Binding this surface means meeting two demands at once. Its helices present a patch of leucine, valine, alanine and aromatic side chains, which nonpolar partners can bury. Around that patch lie several arginines, along with strands and loops whose polar backbone groups may need new partners once a binder covers them. The target is a Fic family protein from the Rhizobium/Agrobacterium group, possibly only one domain of it, and the binder is a minibinder of 63 residues with three helices. Every structure and every ranking described here comes from computation, not from the bench, so whether any of these designs binds remains unknown.

Target sequence: MMADVYRSWYRPLRHEGLFHWHSMLMAGNRYIETVGAYRTHEDAMQIVSGRLDKPTIHFEAPPSRQVTDEMETFIAWFNQSGPNGQTSLQALTRAAVGHLYFESIHPFEDGNGRIGRALAEKSRRKT

Starting binder sequence: MDDTIEEFISEMAKAINQLPPHVQEKAKHKLKPAVEIFKEIDDDDEDVEEVLLELLIYFFRFY

Modelled complex:
């Protein structure tokens, strides 16, 4: 589990690294169509609320067509906030904010929580 | 040790300001309930920073 995070902790984050993690986590999963790549279909975005009698404020991820651009911005931020970046943050702060930012994009069809945790571990290793 | 939690919250605010504006609004909304719980944490423990991280991961998850 941590071996791949350990091997990648000293490298900049890239789309391909995230795709690799997703492929490893989703190996053998027959319930999702897109493995090792960002989501492309938006059918899951409309199940945000099953009841409309009492609407609550809920957070919506970007449409799938925007995911690549949102992830480009996230990746740039993640790398700039690292210990050698121009806007470096303390490792704990970077881990927490990076997890939140990644989850707000929700770039994969499934497995976002586990990948978000792996990113939090990656950001903490330089403390 | 009261300073440790306050410093962490201040550092979170600084980090949130680095994010795009539409993400900042989501982050502030998610952070508010977590901050109230953080103020109740006993910070005598050496592990307080690990506890704060785990709570943030819990509160920042999407259901």

In the starting design, which is the first parent, the binder's helix 1 lays Phe8, Met12 and Ala15 along the target's Leu92, Ala96 and Val97. The loop that follows sets Leu19 and Pro20 against the target's Trp77 and Tyr101. Helix 2 runs past the target's Phe59 and Leu100. Helix 3 places Leu53 between two acids, Glu50 and Glu54, which form salt bridges with the target's Arg124 and Arg117.

One would expect the F8W, E11Q, A27D, L53V variant, compared with the parent, to bind the target far more weakly. In the parent, Phe8 and Glu11 of helix 1 pack on the target's Leu92 and on its Gln90 and Thr93, respectively. Ala27 of helix 2 packs on Leu100, and Leu53 of helix 3 on Leu92, Ala95, Ala96 and Arg124. The variant gives no reliable modelled pose, so its new contacts cannot be read. A charged Asp27 facing nonpolar Leu100 is a plausible liability, but four mutations arrive together and none can be singled out. The parent stays.

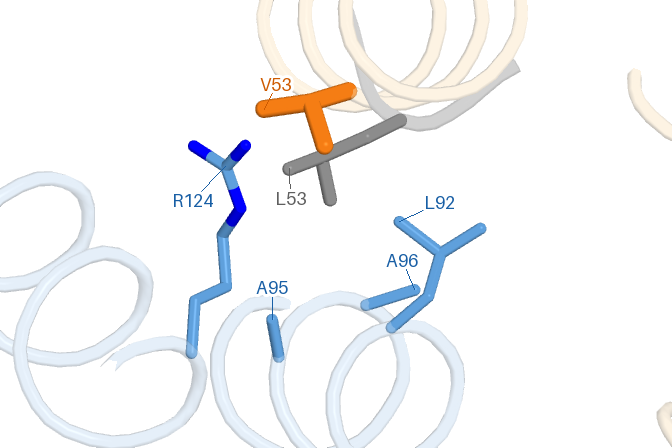
L53V, laid onto the earlier design's pose: old side chain gray, new one orange, target residues Leu92, Ala95, Ala96 and Arg124 blue. In every panel, a dashed line is a polar contact in that particular model; some don't hold up in repeat predictions, and the text doesn't count them.

A15F with I57L — prediction: worse. Ala15 of helix 1 lies against the target's Leu89 and Val97 in the parent, and Ile57 of helix 3 against His99 and Arg117. Here too the model settles on no dependable pose. Phenylalanine is much larger than alanine and may not fit where Ala15 sits, whereas I57L swaps side chains of equal size. The design does not separate the two effects, and the parent is unchanged.

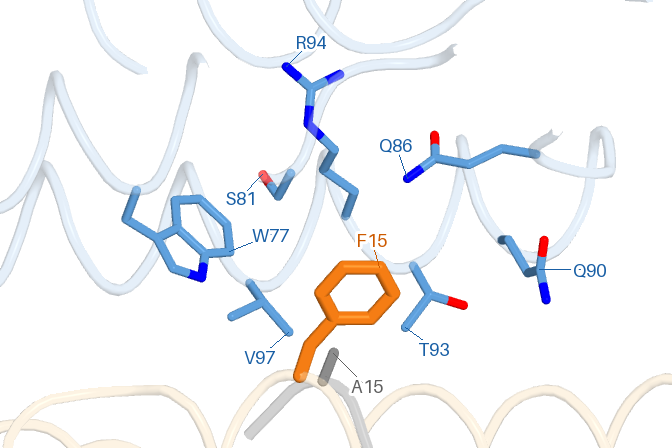
A15F beside target residues including Trp77, Gln90, Thr93 and Val97.

Introduced into the binder, K30M and F59L give a predicted affinity that is improved. On helix 2, Lys30 only grazes the target's Phe59 and Leu100, while Met30 packs on His58, Phe59, Leu100 and Ser104. On helix 3, the binder's own Phe59 has no steady partner, and Leu59 makes light contact with Ala96, His99 and Leu100. Some contacts go: Glu11 leaves Gln90 and Thr93, and Ala27 leaves Leu100. An uncharged methionine probably suits this largely nonpolar, aromatic spot better than lysine does, though the share owed to F59L is unknown. Both mutations pass into the new parent.

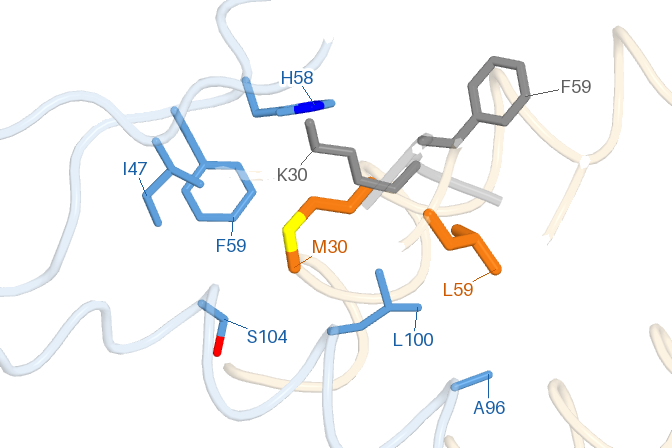
K30M and F59L beside target residues including His58, Phe59, Leu100 and Ser104.

Provided F8Y and P33E are present, the binder's modelled hold on the target will loosen. Tyr8 still packs on the target's Leu92, reaches Thr93 as well, and adds a hydrogen bond to the backbone of Leu92. On helix 2, Pro33 touches nothing steadily, and Glu33 brushes Gly50, Thr56 and Ile57. These local changes look harmless and do not explain the result. The whole pose shifts, however: Lys26 loses Ser104, and His29 loses His58 and Phe59. That shift may be where the cost lies. Neither mutation is kept.

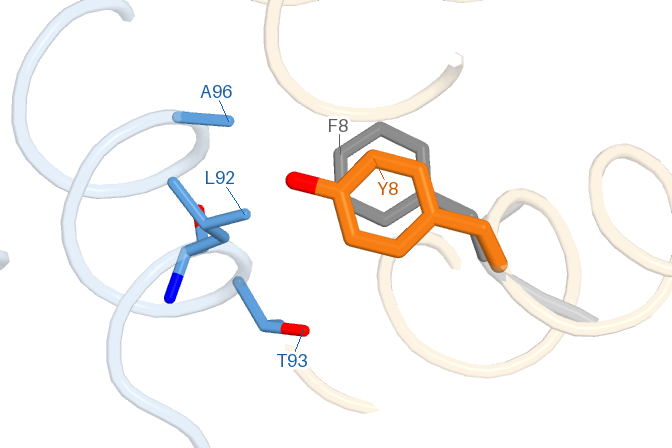
F8Y beside the target's Leu92, Thr93 and Ala96.

If A27N, P33E and Y58D are applied to the binder, binding is predicted to go up by a large margin. On helix 2, Ala27 barely meets the target's Leu100; Asn27 packs on it and hydrogen-bonds to the backbone of Tyr101. Glu33 now packs on His58. On helix 3, Tyr58 had only brushed Thr56, and Asp58 forms a salt bridge with Arg117. The pose shifts again, and Glu50 regains its salt bridge with Arg124, while Met30 leaves His58. New pairings of acid with arginine are a likely source of the gain, though the three mutations are not separated. P33E also appeared in the preceding design, so its value seems to depend on its company. All three are carried forward.

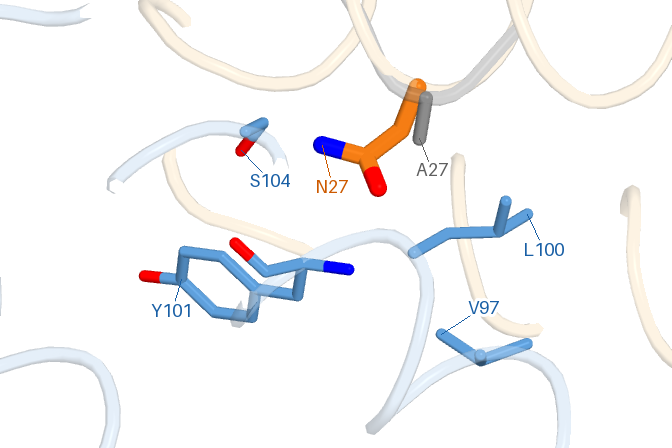
A27N beside the target's Val97, Leu100, Tyr101 and Ser104.

One would expect the K26T, H29A, R61S, F62L variant, compared with the parent, to bind the target about as tightly. On helix 2, Thr26 keeps the packing of Lys26 on the target's Phe59 but loses the hydrogen bond to the backbone of Glu60. Ala29 gives up a hydrogen bond to His58. In the C-terminal loop, Ser61 trades backbone pairing with Val48 for a hydrogen bond to His99, and residue 62 moves from Ile47, Glu103 and His106 to Gly50. Elsewhere, Asn27 gains a hydrogen bond to Ser104, and Glu33 gains one to Ser49. Losses and gains may simply offset each other. The parent stays as it was.

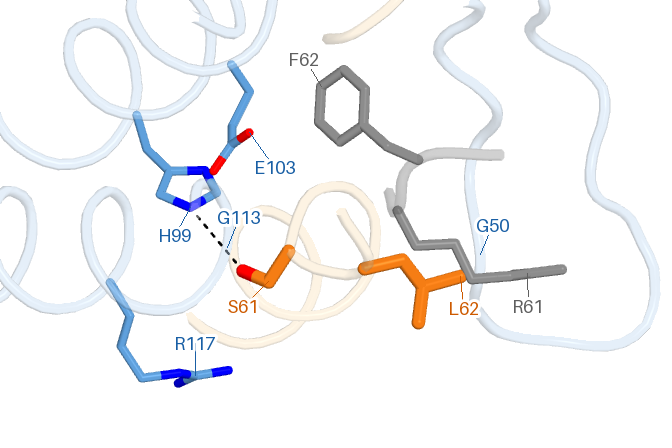
R61S and F62L, with the old binder laid onto the new pose, beside target residues including Gly50, His99, Glu103 and Gly113.

A15Y, L53A and Y63E — prediction: much worse. On helix 1, Tyr15 leaves the target's Leu89 but spreads over Trp77, Thr93, Arg94 and Val97. On helix 3, Leu53 packs on Ala96, whereas Ala53 reaches nothing steadily. At the C-terminus, Glu63 keeps Val48 but loses Pro55 and the backbone pairing with Gln46. Alanine is probably too small to cover what Leu53 covers, although the three effects remain entangled. None of the mutations is retained.

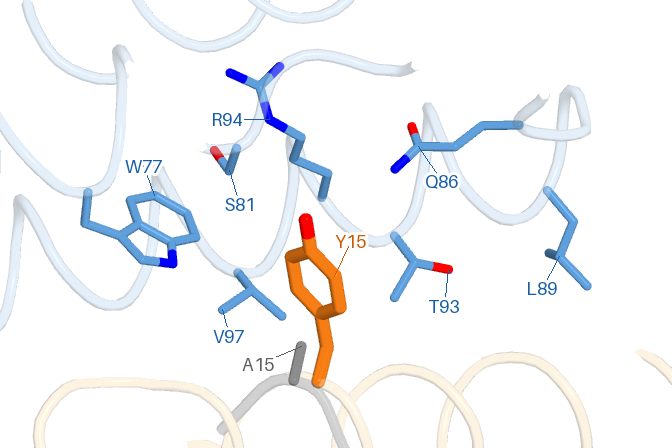
A15Y beside target residues including Trp77, Leu89, Thr93, Arg94 and Val97.

Introduced into the binder, L31V and E33D give a predicted affinity that is badly compromised. Both sit on helix 2. Position 31 brushes the target's Leu100 before and after. Glu33 packs on His58, while Asp33 only skims Ser49, Gly50, Thr56 and His58. Nearby, Asn27 loses its hydrogen bond to the backbone of Tyr101, and His29 loses the one to His58. Aspartate is shorter than glutamate and may fall short here, yet such small local changes do not fully account for so large a drop. The parent is unchanged.

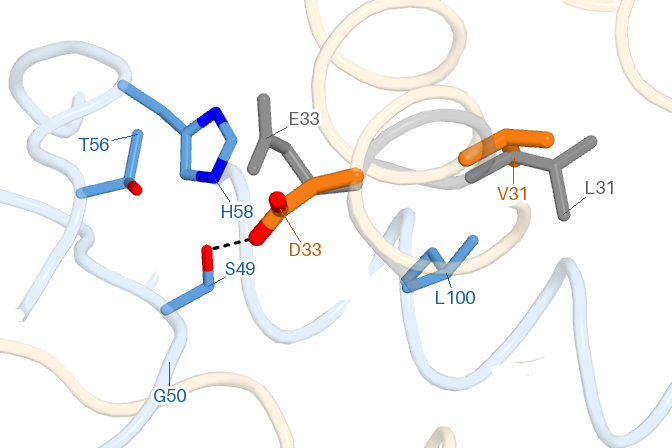
E33D and L31V beside the target's Ser49, Gly50, Thr56, His58 and Leu100.

Provided F8Y, M12I, F60Y and Y63N are present, the binder's predicted hold on the target will tighten. On helix 1, Tyr8 keeps Leu92 and adds a hydrogen bond to its backbone, losing Ala96; Ile12 keeps Ala96 but gives up Val97. On helix 3, Tyr60 stays on Ile47 and Ser49, gains Val48 and Glu103, and leaves His58. At the C-terminus, Tyr63 was paired with the backbone of Gln46. Asn63 hydrogen-bonds to the backbone of Val48, packs on His106, and makes a backbone hydrogen bond to Asn112. Side chains that can both pack and hydrogen-bond seem to suit this mixed surface. F8Y also figured in a weaker design, so context matters. All four mutations enter the new parent.

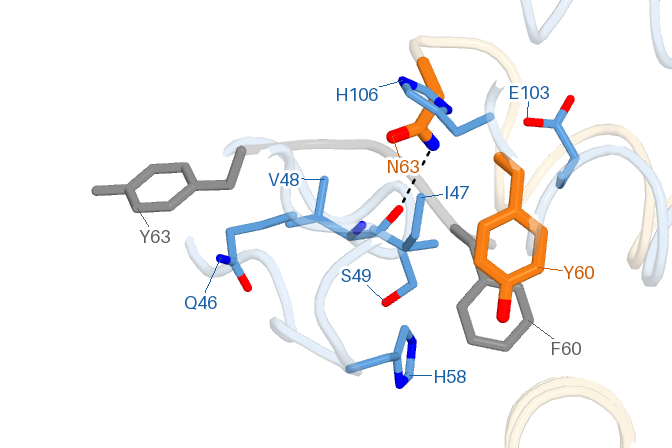
F60Y and Y63N beside target residues including Ile47, Val48, Ser49, Glu103 and His106.

If E50R, L53E, E54L and F62L are applied to the binder, binding is predicted to go down steeply. Three of these positions lie on helix 3. In the parent, Glu50 packs on the target's Leu92 and pairs with Arg124, Leu53 packs on Ala95, Ala96 and Arg124, and Glu54 pairs with Arg117. After the change, none of the three holds a steady contact; nor does Leu62 in the loop, where Phe62 had only brushed Leu52. The pose shifts as well. Reversing or removing negative charge opposite arginines is a likely part of the damage. The parent stays.

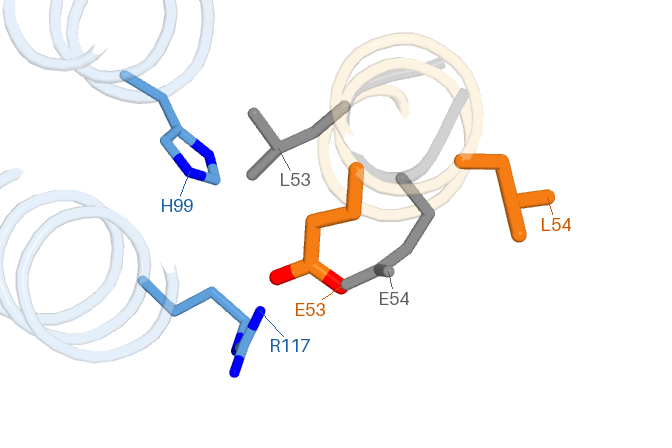
L53E and E54L, with the old binder laid onto the new pose, beside the target's His99 and Arg117.

One would expect the L31E, E50R, L59P variant, compared with the parent, to bind the target far more weakly. On helix 2, Glu31 loses even the light touch on the target's Leu100. On helix 3, Arg50 again loses both Leu92 and Arg124, and Pro59 exchanges backbone pairing with Gly50 for packing on Leu100. The pose moves, and Tyr8 drops its hydrogen bond to the backbone of Leu92. Arg50 brings positive charge towards Arg124, which probably hurts, but it does not act alone here. Nothing is carried forward.

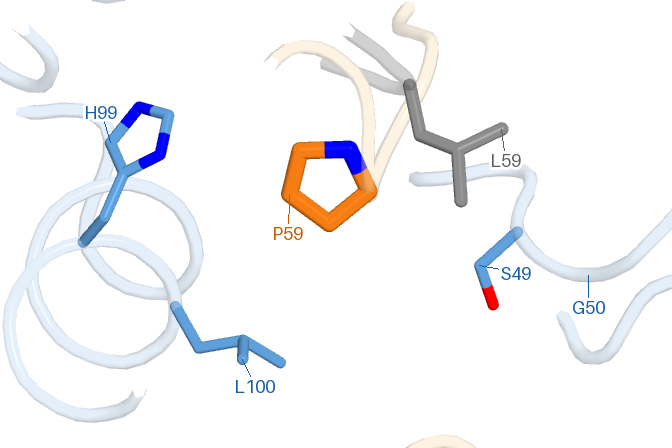
L59P beside the target's Ser49, Gly50, His99 and Leu100.

V23F, N27V, L53V and E54Y — prediction: much worse. On helix 2, Phe23 broadens the contact with the target's Tyr101 to include Pro62, Glu70, Ser104 and Ile105. Val27 keeps Leu100 but loses the hydrogen bonds to Ser104 and to the backbone of Tyr101. On helix 3, Val53 leaves Ala95, Ala96 and Arg124 for Leu92, and Tyr54 gives up the salt bridge with Arg117 for a hydrogen bond to Arg124. Valine's side chain cannot hydrogen-bond, so wider packing at position 23 may not repay the polar losses. The parent holds its place.

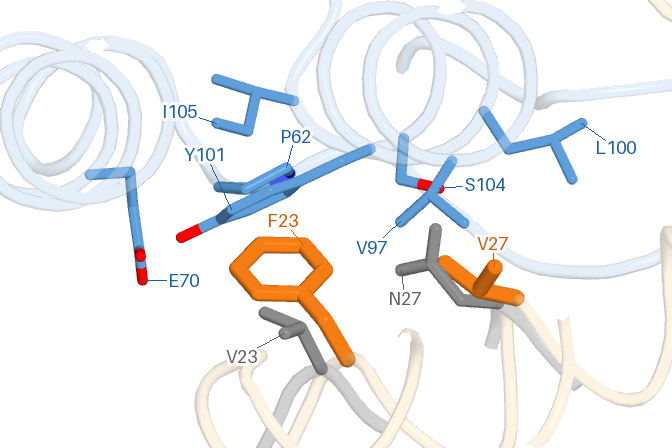
V23F and N27V beside target residues including Pro62, Glu70, Leu100, Tyr101 and Ser104.

Introduced into the binder, K26T, H29G, I37V and E49P give a predicted affinity that is improved. On helix 2, Thr26 keeps the target's Phe59 without the hydrogen bond to the backbone of Glu60, and Gly29 gives up the hydrogen bond to His58. Val37 packs on Arg51, which Ile37 merely brushed. On helix 3, Pro49 touches Leu92 as lightly as Glu49 did. Elsewhere, Glu40 gains a salt bridge with Arg51, and Ile12 and Ala15 pack on Val97. The new charge pairing may outweigh the lost hydrogen bonds, though no single mutation can claim the gain. All four are carried forward.

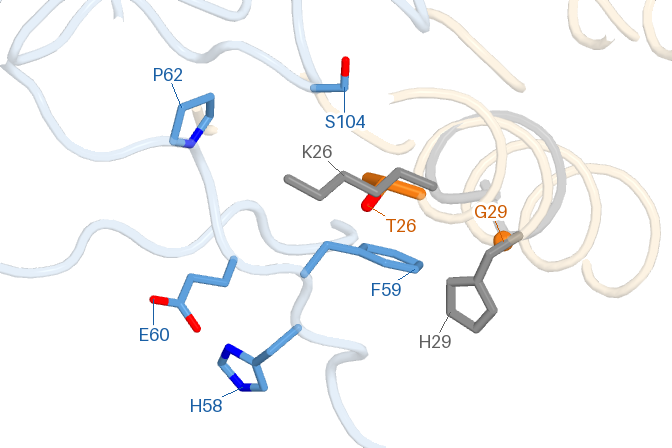
K26T and H29G beside the target's His58, Phe59, Glu60, Pro62 and Ser104.

Provided G29V, V37Y, I57L and L59W are present, the binder's modelled hold on the target will loosen. On helix 2, Val29 packs on the target's Phe59 more firmly than Gly29, and Tyr37 stays on Arg51. On helix 3, Leu57 keeps His99, Arg117 and Ala120, but Trp59 loses Arg51 and the backbone pairing with Gly50. Leu56 also leaves His99 and Leu100. The bulk of tryptophan may disturb this stretch, though the mutations are not tested apart. The parent is unchanged.

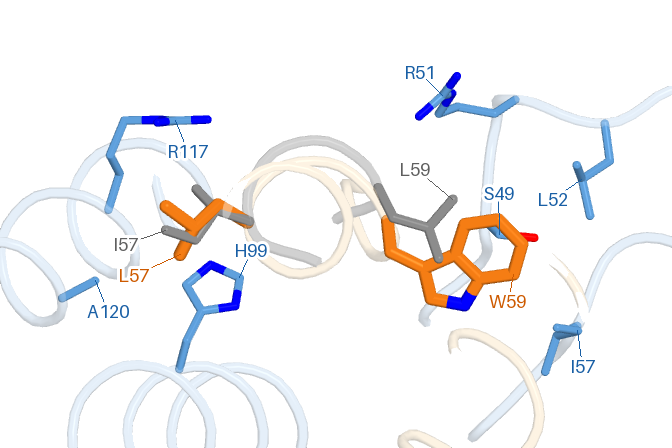
L59W and I57L beside target residues including Ser49, Arg51, His99, Arg117 and Ala120.

If N27L, G29A, E33L and F62N are applied to the binder, binding is predicted to go down sharply. On helix 2, Leu27 keeps the target's Leu100 but loses the hydrogen bonds to Ser104 and to the backbone of Tyr101. Ala29 makes only light contacts, as Gly29 did. Leu33 swaps a salt bridge with Arg51 for packing on Ile47 and His58. In the loop, Asn62 loses Gly50. The pose shifts, and Tyr8 loses its hydrogen bond to the backbone of Leu92. Leucine offers neither charge nor side-chain hydrogen bonds, a likely handicap at positions 27 and 33. The parent stays.

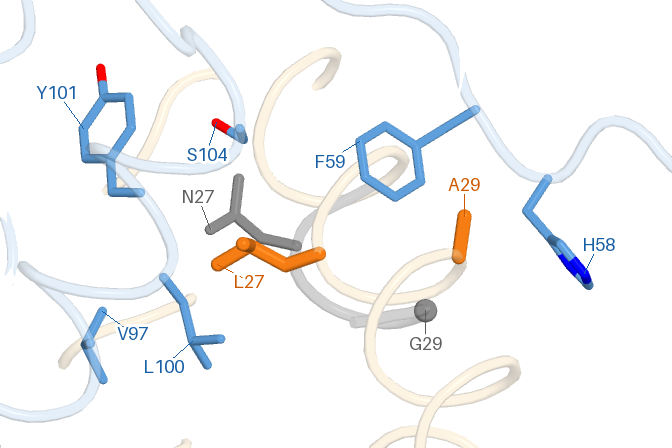
N27L and G29A beside target residues including His58, Phe59, Leu100, Tyr101 and Ser104.

One would expect the I12Y, N63F variant, compared with the parent, to bind the target far more weakly. On helix 1, Tyr12 keeps the target's Ala96 and Val97 and adds Thr93. At the C-terminus, Phe63 packs on Ile47 and Val48 but loses His106, the hydrogen bond to the backbone of Val48, and the backbone hydrogen bonds with Asn112. Farther off, Tyr8 lets go of Leu92 entirely. Phenylalanine's side chain cannot replace asparagine's hydrogen bond, which probably matters here, but the share due to I12Y is unresolved. Neither mutation is kept.

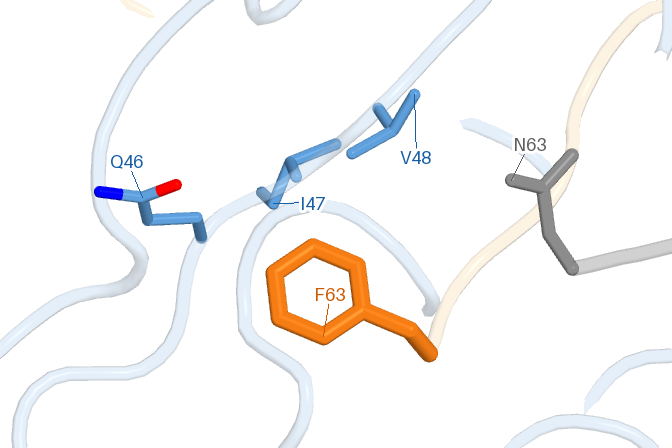
N63F, with the old binder laid onto the new pose, beside the target's Gln46, Ile47 and Val48.

E50V with E54Q — prediction: much worse. On helix 3 of the parent, Glu50 packs on the target's Leu92, and Glu54 forms a salt bridge with Arg117. Val50 only grazes Leu92, and Gln54 only grazes Arg117. Ile57 also loses Ala120. Both replacements are neutral, so the likeliest cost is lost attraction to the nearby arginines. The parent remains.

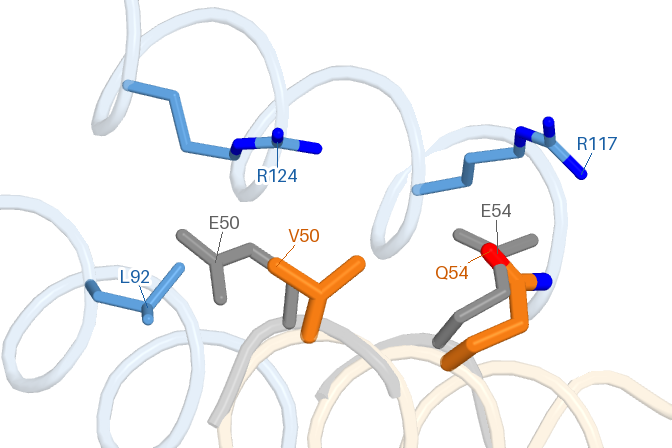
E50V and E54Q beside the target's Leu92, Arg117 and Arg124.

Introduced into the binder, N27L, K39E, V48T and F62N give a predicted affinity that is badly compromised. Leu27 again keeps the target's Leu100 and forfeits both hydrogen bonds. Asn62 trades Gly50 for faint contact with Gly113 and Arg117. Positions 39, on helix 2, and 48, in a loop, touch nothing steadily before or after. The pose shifts, and Ile12 leaves Ala96 and Val97. Losing the polar contacts of Asn27 is a reasonable suspect, but F62N accompanies N27L in both designs that carry it. The parent is unchanged.

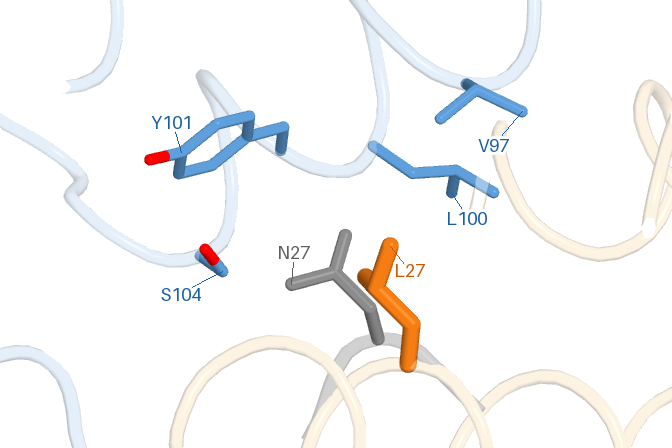
N27L beside the target's Val97, Leu100, Tyr101 and Ser104.

Provided E11N, E50D and L53W are present, the binder's predicted hold on the target will loosen greatly. On helix 1, Asn11 barely meets the target's Thr93 and Gln90. On helix 3, Asp50 gives up Leu92 but pairs with Arg124, and Trp53 keeps Ala95, Ala96 and Arg124 while adding Ala120. These local contacts do not explain the drop. Elsewhere, Glu54 loses its salt bridge with Arg117, and Leu56 leaves His99; the bulk of Trp53 may be what disturbs them. The parent stays.

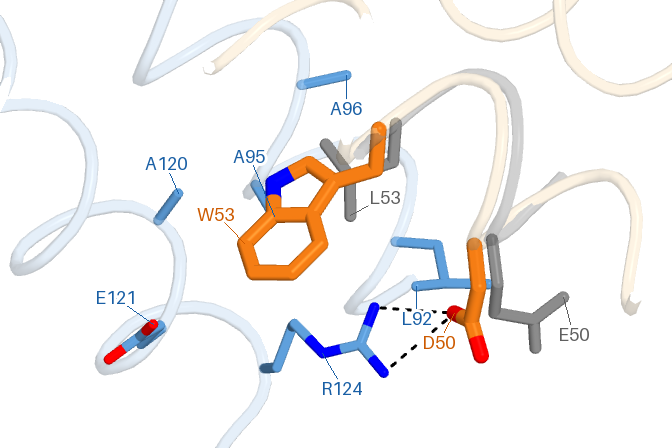
L53W and E50D beside target residues including Leu92, Ala95, Ala96, Ala120 and Arg124.

The best design overall is therefore the parent that took up K26T, H29G, I37V and E49P on top of the earlier gains. It is predicted to bind far better than the starting design.

Final binder sequence: MDDTIEEYISEIAKAINQLPPHVQETNKGMLKEAVEVFKEIDDDDEDVPEVLLELLIDLYRFN

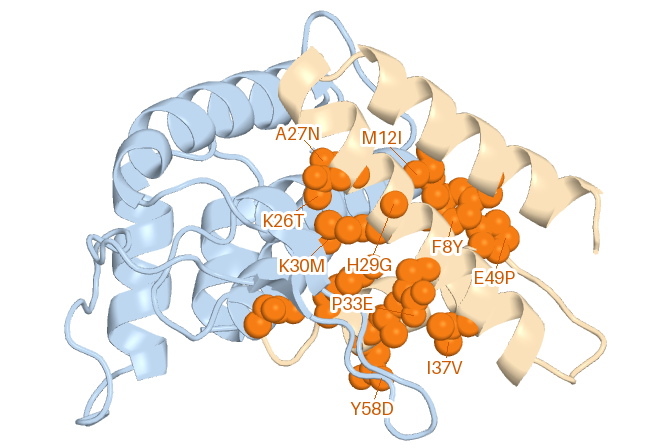
The whole final complex, target pale blue and binder pale orange, with the side chains that differ from the start as orange spheres.

What this target wants, as far as the predictions show, is a nonpolar core edged with well-placed polar groups. Along the target's Leu92, Ala96 and Val97, they favor Tyr8, Ile12 and a small Ala15; both designs with a large aromatic at position 15 fare worse. Leu53 appears to need its own size and character, since every design that replaces it, with valine, alanine, glutamate or tryptophan, ranks far lower. Met30 suits the surface around Phe59 and Leu100. Leu19, Pro20 and Leu56 also carry modelled contacts, but they were never varied.

The polar rim asks for more precise chemistry. Asn27 both packs and hydrogen-bonds, and nonpolar replacements keep only the packing. Asn63 plays a similar part beside Val48 and Asn112. Acids are favored opposite arginines: Glu54 facing Arg117, Glu33 and Glu40 facing Arg51, and Glu50 near Arg124, although Glu50's salt bridge is absent from the final model. Asp58 arrived with a large gain, yet its salt bridge with Arg117 is also missing at the end, so its role is uncertain.

The predictions advise against arginine at position 50, loss of the acid at 54, and proline or tryptophan at 59, where backbone pairing with Gly50 is given up. Most of these mutations were made in groups, so each lesson is a tendency, not an isolated effect. Added contacts alone are also a poor guide: several designs gain packing and are still predicted to bind more weakly.